Designing a nanobody against a mechanosensitive channel

How does a protein grip a surface that water already solvates well? The site here, a stretch of helix and the loop after it, is rich in charged and polar side chains. A binder must pay for displacing that water with interactions of its own. The target is a small-conductance mechanosensitive channel from Paracoccaceae, possibly just one domain of it.

Target sequence: MPNSEIWNQVITNYSVYDTRRAEWTFGVGYGSNLAEAERVIRDTILSDERSKTEPEPFIQVNNLGESSVDFLVRVWVSSADHFQYQADMKRKVKEALDANGIEIPFPARTLYQVGPE

Starting nanobody: QVQLQESGGGLVQAGGSLRLSCAASGRISDNLWMGWFRQAPGKEREFVATVSRSGDNTVYADFVKGRFTLSRDNAKNMVYLQMNSLKPEDTAVYYCGAVKIYRGRIYESLVHYWGQGTQVTVSS

Here is the predicted structure of the unmutated complex.
């Protein structure tokens, strides 16, 4: 295994830039593999060049809802990108979860069975 | 989309020098560091050097040992790798890449744009 030493001094070199935080909540079904869901969300975020990695993206289960386990997601981006990025990533994450077979619940209550007549 | 084009590769004798250039055709996100990677025959691609958007932070692989100097010209969308004191083991295809740094590390999967590569051959 080649272990090119990856530098750590980068951490101290971040400057204050004109940035804003994007934030979302993504619900997944209770039967979902949460580690897989987190990985899919993280990979989707990191694949978008607008997503900053300092501060690091925050991705954690934040709520156990009635029909879903909710991930809170926070990512910093440039202020100029914030609006479009927020909209784009809603779609991208939802599509990535679907593509990886992770159930995104909807509030399904069977109201009544409509009988054949 | 962004395309990266390398130039400046060639044949050089051990101890010699080459300067590689990388031109970007488009705006590169300020989140991306520009750098160089290389792949010798039969080996995996490895990190060589990278420089931040501002040019203030430059990181080199340990094997460089001060032999290579990386610089960035944002006005021209250019990145340069000055390679001095070249050794036969520096023989490789050199790729320009635009990479996102994650948790203080460089991951091949987080290179968002790759150049096509330029051959550097160092004869003994």
């Amino acid at each position: 295994m080649p272990n090119s030493e990856i530098w750590n001094q980068v951490i101290t070199n971040y400057s204050v830039y004109d940035t804003r935080r994007a934030e979302w909540t993504f619900g997944v079904g209770y039967g979902s593999n949460l580690a897989e869901a987190e990985r899919v969300i993280r990979d989707t975020i990191l694949s978008d060049e607008r997503s900053k990695t300092e501060p690091e993206p925050f991705i954690q289960v934040n709520n156990l809802g009635e029909s879903s386990v909710d991930f809170l997601v926070r990512v910093w981006v440039s202020s100029a990108d914030h609006f479009q990025y927020q909209a784009d990533m809603k779609r991208k994450v939802k599509e990535a979860l679907d593509a990886n077979g992770i159930e995104i619940p909807f509030p399904a209550r069977t109201l009544y069975q409509v009988g054949p007549e | 989309q962004v395309q990266l084009q390398e130039s400046g590769g060639g044949l050089v004798q051990a101890g010699g020098s080459l300067r590689l250039s990388c031109a970007a055709s488009g705006r590169i996100s300020d989140n991306l560091w520009m750098g160089w990677f290389r792949q010798a025959p039969g080996k995996e691609r490895e990190f060589v050097a990278t420089v931040s958007r501002s040019g203030d932070n430059t990181v080199y692989a340990d094997f460089v040992k001060g032999r290579f100097t990386l610089s960035r010209d944002n006005a021209k969308n250019m990145v340069y790798l000055q390679m001095n004191s070249l050794k036969p083991e520096d023989t490789a295809v050199y790729y320009c890449g635009a990479v996102k740094i994650y948790r203080g590390r460089i991951y091949e999967s987080l290179v968002h744009y790759w150049g096509q590569g330029t051959q550097v051959t160092v004869s003994s």

All structures and binding outcomes here are computed, not measured. Residues are numbered sequentially along each chain, not by an antibody scheme. Changes are always in the binder, and each mutant is built on and compared with the baseline, the best design so far.

Q: Evaluate Y102L: is it predicted to be a better binder, a worse binder or equivalent?

A: A worse binder. In CDR3, Y102 hydrogen-bonds to target R42 and E56 and rests against them, L46 and T53. With leucine, no reliable binding arrangement emerges, probably because it lacks both the broad ring and the hydroxyl.

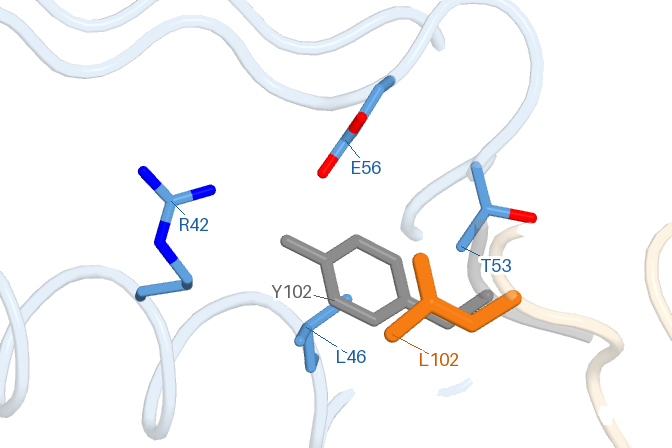
Y102L beside target R42, L46, T53 and E56, with the old side chain gray, the new one orange and target residues blue. Only one of the repeated predictions is pictured each time, with dashes for its possible hydrogen bonds; only those that persist from model to model count as bonds in the text.

Q: Which direction does predicted affinity move with W33F and D56G?

A: Nowhere; it stays about level. W33 in CDR1 lies against target W7, a contact phenylalanine does not keep. Position 56 in CDR2 has no lasting contact either way. The binder shifts, losing the S29 backbone bond to target E49 and the D30 salt bridge to target K52, so these interactions appear dispensable. The baseline stands.

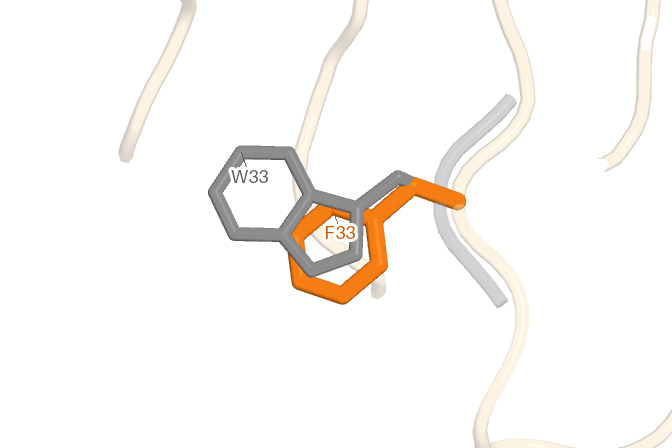
W33F, with the old binder laid onto the new pose and no target residue close enough to draw.

Q: In what direction, if any, would N57E move modelled binding?

A: No clear direction. N57 in CDR2 hydrogen-bonds to target N13, whereas glutamate finds no steady partner. As the binder shifts, H112 gains contact with target D48 and S29 loses its backbone bond to E49. The N13 bond seems to matter little, and N57E is not kept.

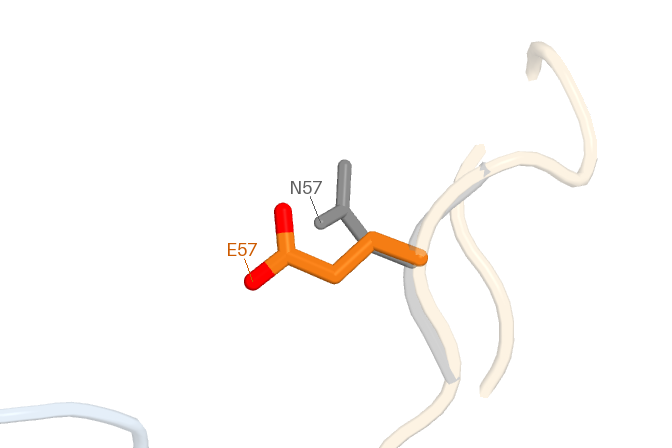
N57E, with the old binder laid onto the new pose and no target residue within drawing range.

Q: Is the mutant with L32F and R105E predicted to hold the target more tightly?

A: Seemingly not; its grip loosens. Position 32 in CDR1 still touches target E49, and position 105 in CDR3 still touches target I6. However, S29 loses its hydrogen bonds with E49, and Y102 its bond to target R42. Either the bulkier ring or the reversed charge could be responsible.

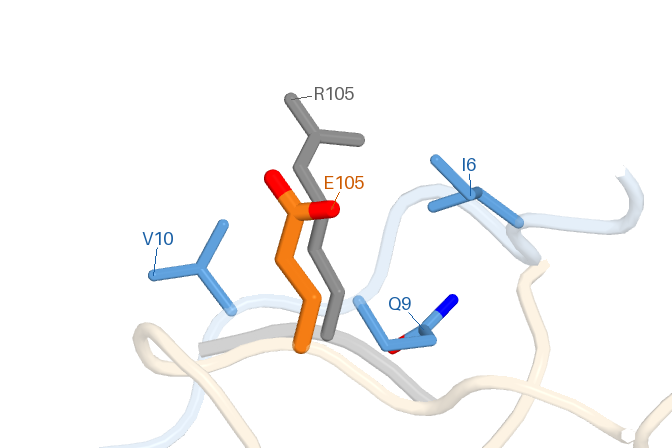
R105E near target I6, Q9 and V10, with the old binder laid onto the new pose.

Q: What verdict would you give E108T for predicted binding?

A: Favourable; binding goes up. E108 in CDR3 has no stable contact, and threonine only grazes target E5. H112 gains contact with target D48, while S29 loses its backbone bond to E49. N57E made that same trade without benefit, so a likelier reason is the removal of negative charge near an acidic target residue. E108T enters the baseline.

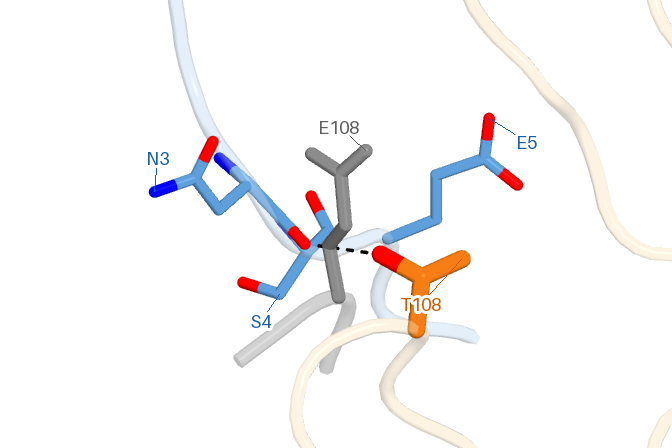
E108T near target N3, S4 and E5.

Q: Evaluate I106A with H112F: better, worse or equivalent in the model?

A: A better binder. Both lie in CDR3. Alanine gives up the faint touch of I106 on target E5. F112 covers target S47, D48 and E49 as histidine did, but without the hydrogen bond to the L46 backbone. The binder shifts, loosening contacts from S29 to target E49 and N31 to target K52. A less polar ring may be easier to bury here, though neither change is tested alone. Both join the baseline.

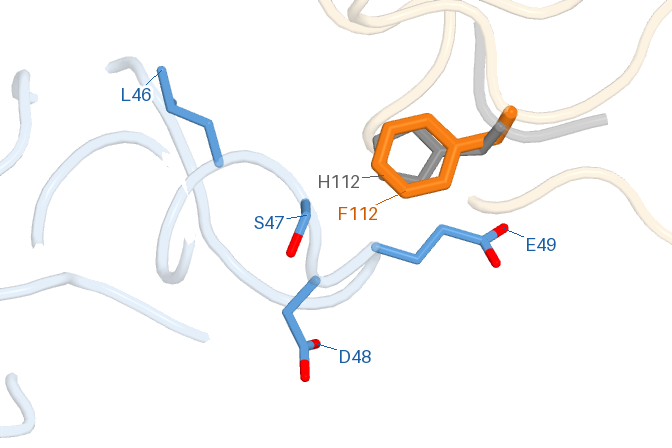
H112F against target L46, S47, D48 and E49.

Q: Which way does computed affinity go with L32F and T108R?

A: Downward. F32 still meets target E49, and R108, like the threonine before it, has no steady partner. In the shifted complex, K100 trades its bond to the target L46 backbone for one to the E49 backbone. N31 loses its bond to the target R50 backbone, and S29 leaves E49. The ring may be nudging CDR1 aside, but arginine could also contribute.

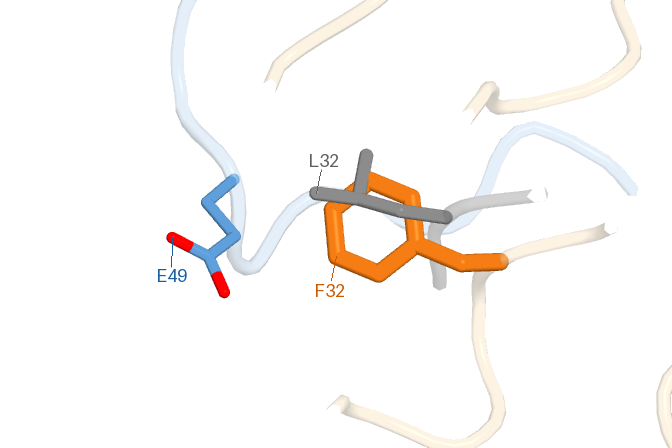
L32F beside target E49.

Q: In what direction, if any, would S29D with K100E move predicted binding?

A: Steeply downward, with no dependable fit. K100 in CDR3 donates hydrogen bonds to the backbone carbonyls of target L46, D48 and S51, and lies along E49 and T53. Glutamate cannot donate those bonds and brings negative charge toward the oxygens. Aspartate replaces S29 in CDR1, which touches the acidic target E49. Both changes plausibly hurt, but their shares are unknown.

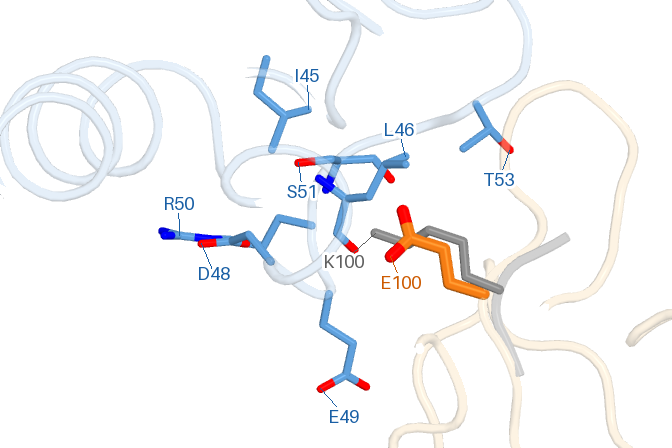
K100E among target L46, D48, E49, S51 and T53, with the mutant laid onto the earlier design's pose.

Q: Does the mutant with L32Y and F112Y hold on more tightly in the model?

A: Seemingly not; its grip loosens greatly. Y32 adds a hydrogen bond to target E49. Y112 bonds to the target L46 backbone and still touches E49, but leaves S47 and D48. Although K100 gains a bond to the E49 backbone, N31 loses its bonds to the target E49 and R50 backbone, and S29 loses contact. The new bonds apparently cannot repay the disturbed fit.

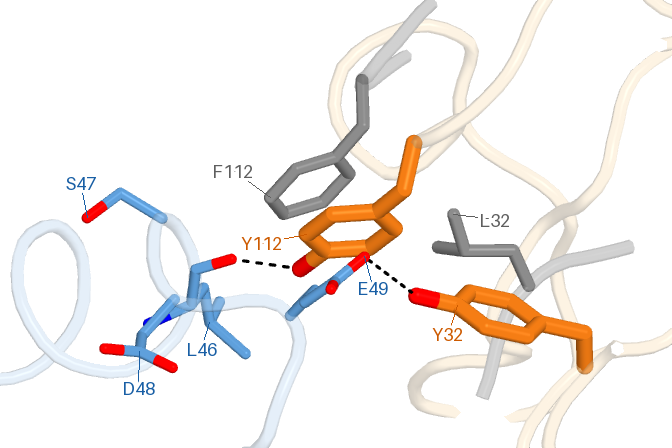
F112Y and L32Y beside target L46, S47, D48 and E49.

Q: What is your verdict on I101A for expected binding?

A: Strongly unfavourable. Position 101 in CDR3 hydrogen-bonds to target T53 through its backbone, and alanine keeps that bond, so the contacts do not explain the drop. The branched isoleucine may help shape the loop between K100 and Y102.

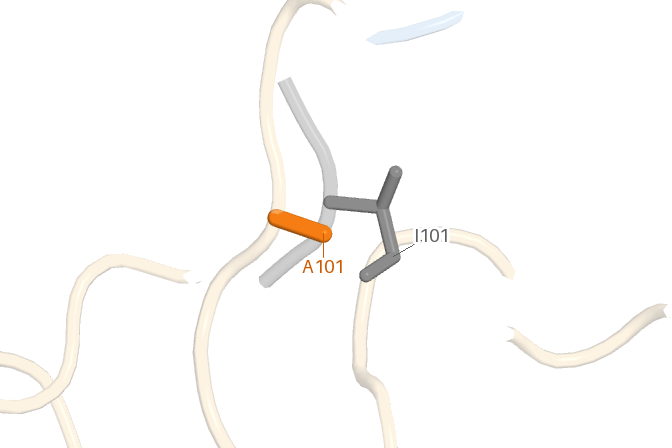
I101A, with no target residue close enough to draw.

Q: Evaluate W33D: is the prediction better, worse or equivalent?

A: Better. In this baseline, W33 in CDR1 no longer has a steady target contact, and aspartate makes none either. The contacts offer no explanation, though an indirect effect on loop shape is possible. W33D is carried forward.

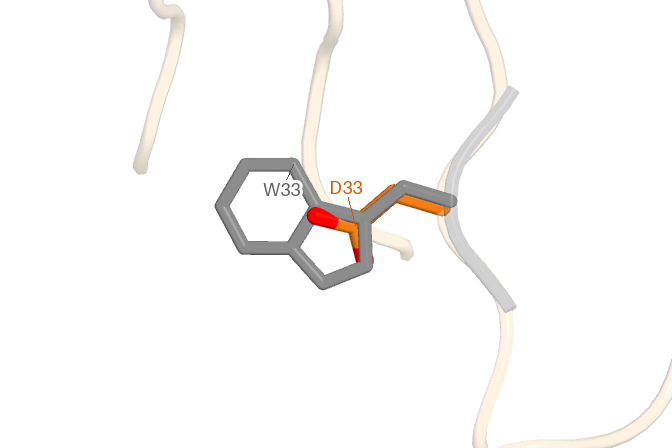
W33D, with no target residue within drawing range.

Q: Which direction does modelled affinity take with L32K?

A: Sharply downward. L32 sits against target E49, so lysine might seem to offer a salt bridge, yet no convincing complex forms. The position may need a compact nonpolar shape more than an opposite charge.

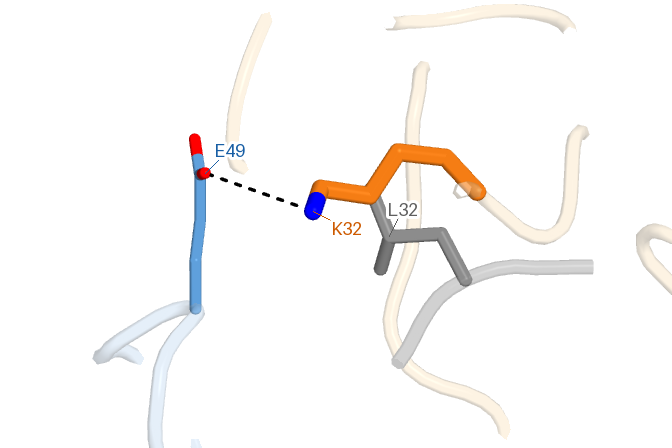
L32K beside target E49.

Q: In what direction, if any, would Y102F with L110Y move computed binding?

A: Far downward, with no settled placement. F102 keeps the ring but lacks the hydroxyl for bonding to target R42 and E56. L110 in CDR3 makes a nonpolar contact with target L46, where tyrosine may be too large. Either could account for the loss.

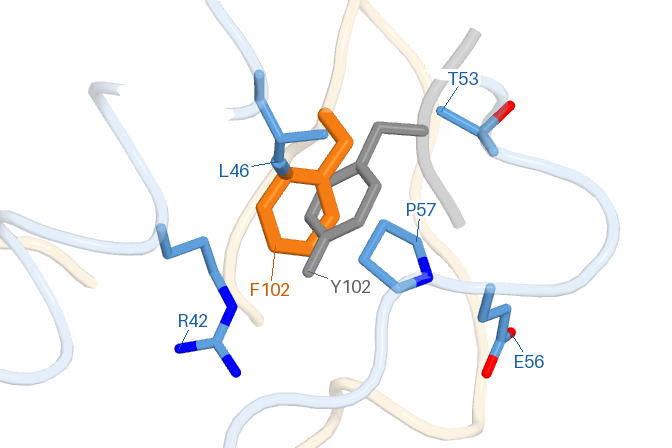
Y102F near target R42, L46, T53, E56 and P57.

Q: Is the mutant with L32F and F112H expected to grip more tightly?

A: Seemingly not; it is far weaker, and its position is uncertain. L32F enlarges the side chain against target E49, while F112H restores a more polar ring over target S47, D48 and E49. Each residue has appeared in an earlier modelled complex, so the trouble may lie in changing two neighbours of E49 together.

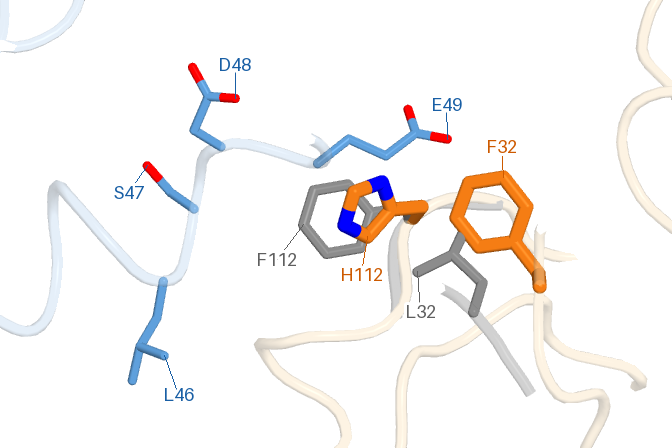
F112H and L32F near target L46, S47, D48 and E49, with the mutant laid onto the earlier design's pose.

Q: What verdict would you give L32F with Y102K for predicted binding?

A: Very unfavourable, and no trustworthy fit appears. Lysine could pair with target E56, but it brings positive charge near target R42 and removes the ring lying against L46 and T53. That is consistent with the other changes at 102, although F32, replacing leucine beside target E49, may share the blame.

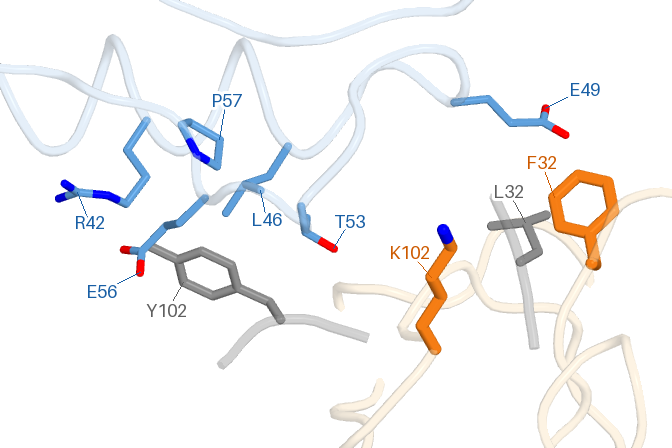
Y102K and L32F near target R42, L46, E49, T53 and E56, with the mutant laid onto the earlier design's pose.

Q: Evaluate L32T: better, worse or equivalent as a predicted binder?

A: Much worse. The shorter, more polar threonine only brushes target E49, where leucine sat snugly, and K100 loses its bond to the target L46 backbone. Leucine's fit may therefore support the neighbouring interactions too.

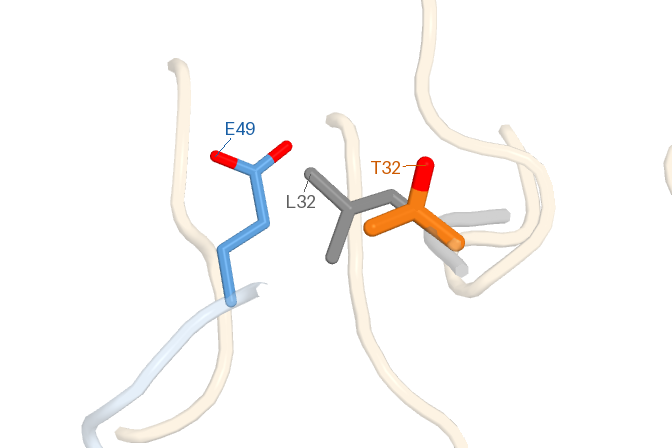
L32T beside target E49.

The best design overall carries W33D, I106A, E108T and H112F. It is predicted to bind far better than the starting nanobody, with moderate confidence in the modelled interface.

Final nanobody: QVQLQESGGGLVQAGGSLRLSCAASGRISDNLDMGWFRQAPGKEREFVATVSRSGDNTVYADFVKGRFTLSRDNAKNMVYLQMNSLKPEDTAVYYCGAVKIYRGRAYTSLVFYWGQGTQVTVSS

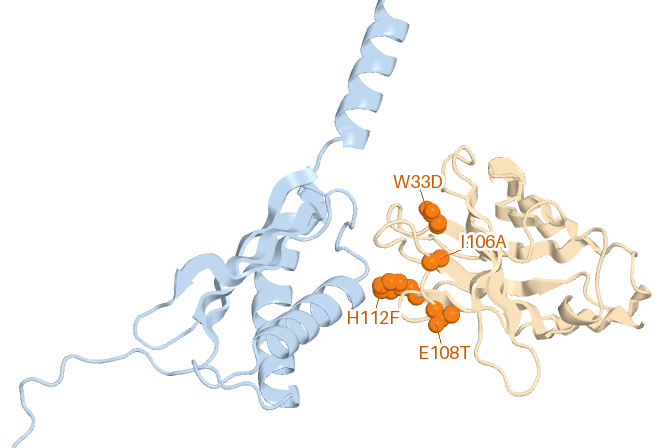
The whole final complex, with the target pale blue, the binder pale orange and side chains that differ from the start as orange spheres.

What does this target want from a binder? The predictions favour a CDR3 core with lysine at 100 to bond to the target's backbone carbonyls, isoleucine at 101, and tyrosine at 102 to bridge target R42 and E56. Around target E49 they favour leucine at 32 and, with less direct evidence, phenylalanine at 112. Binder N31, R103, L110 and Y113 complete the main polar and nonpolar contacts, though none is tested alone.

Outside that core, the predictions favour aspartate at 33, threonine at 108 and, alongside F112, alanine at 106, all with little or no target contact. They argue against replacing L32 or Y102, trimming I101, placing acidic side chains against the target's acidic loop, and adding hydrogen bonds at the cost of the existing fit.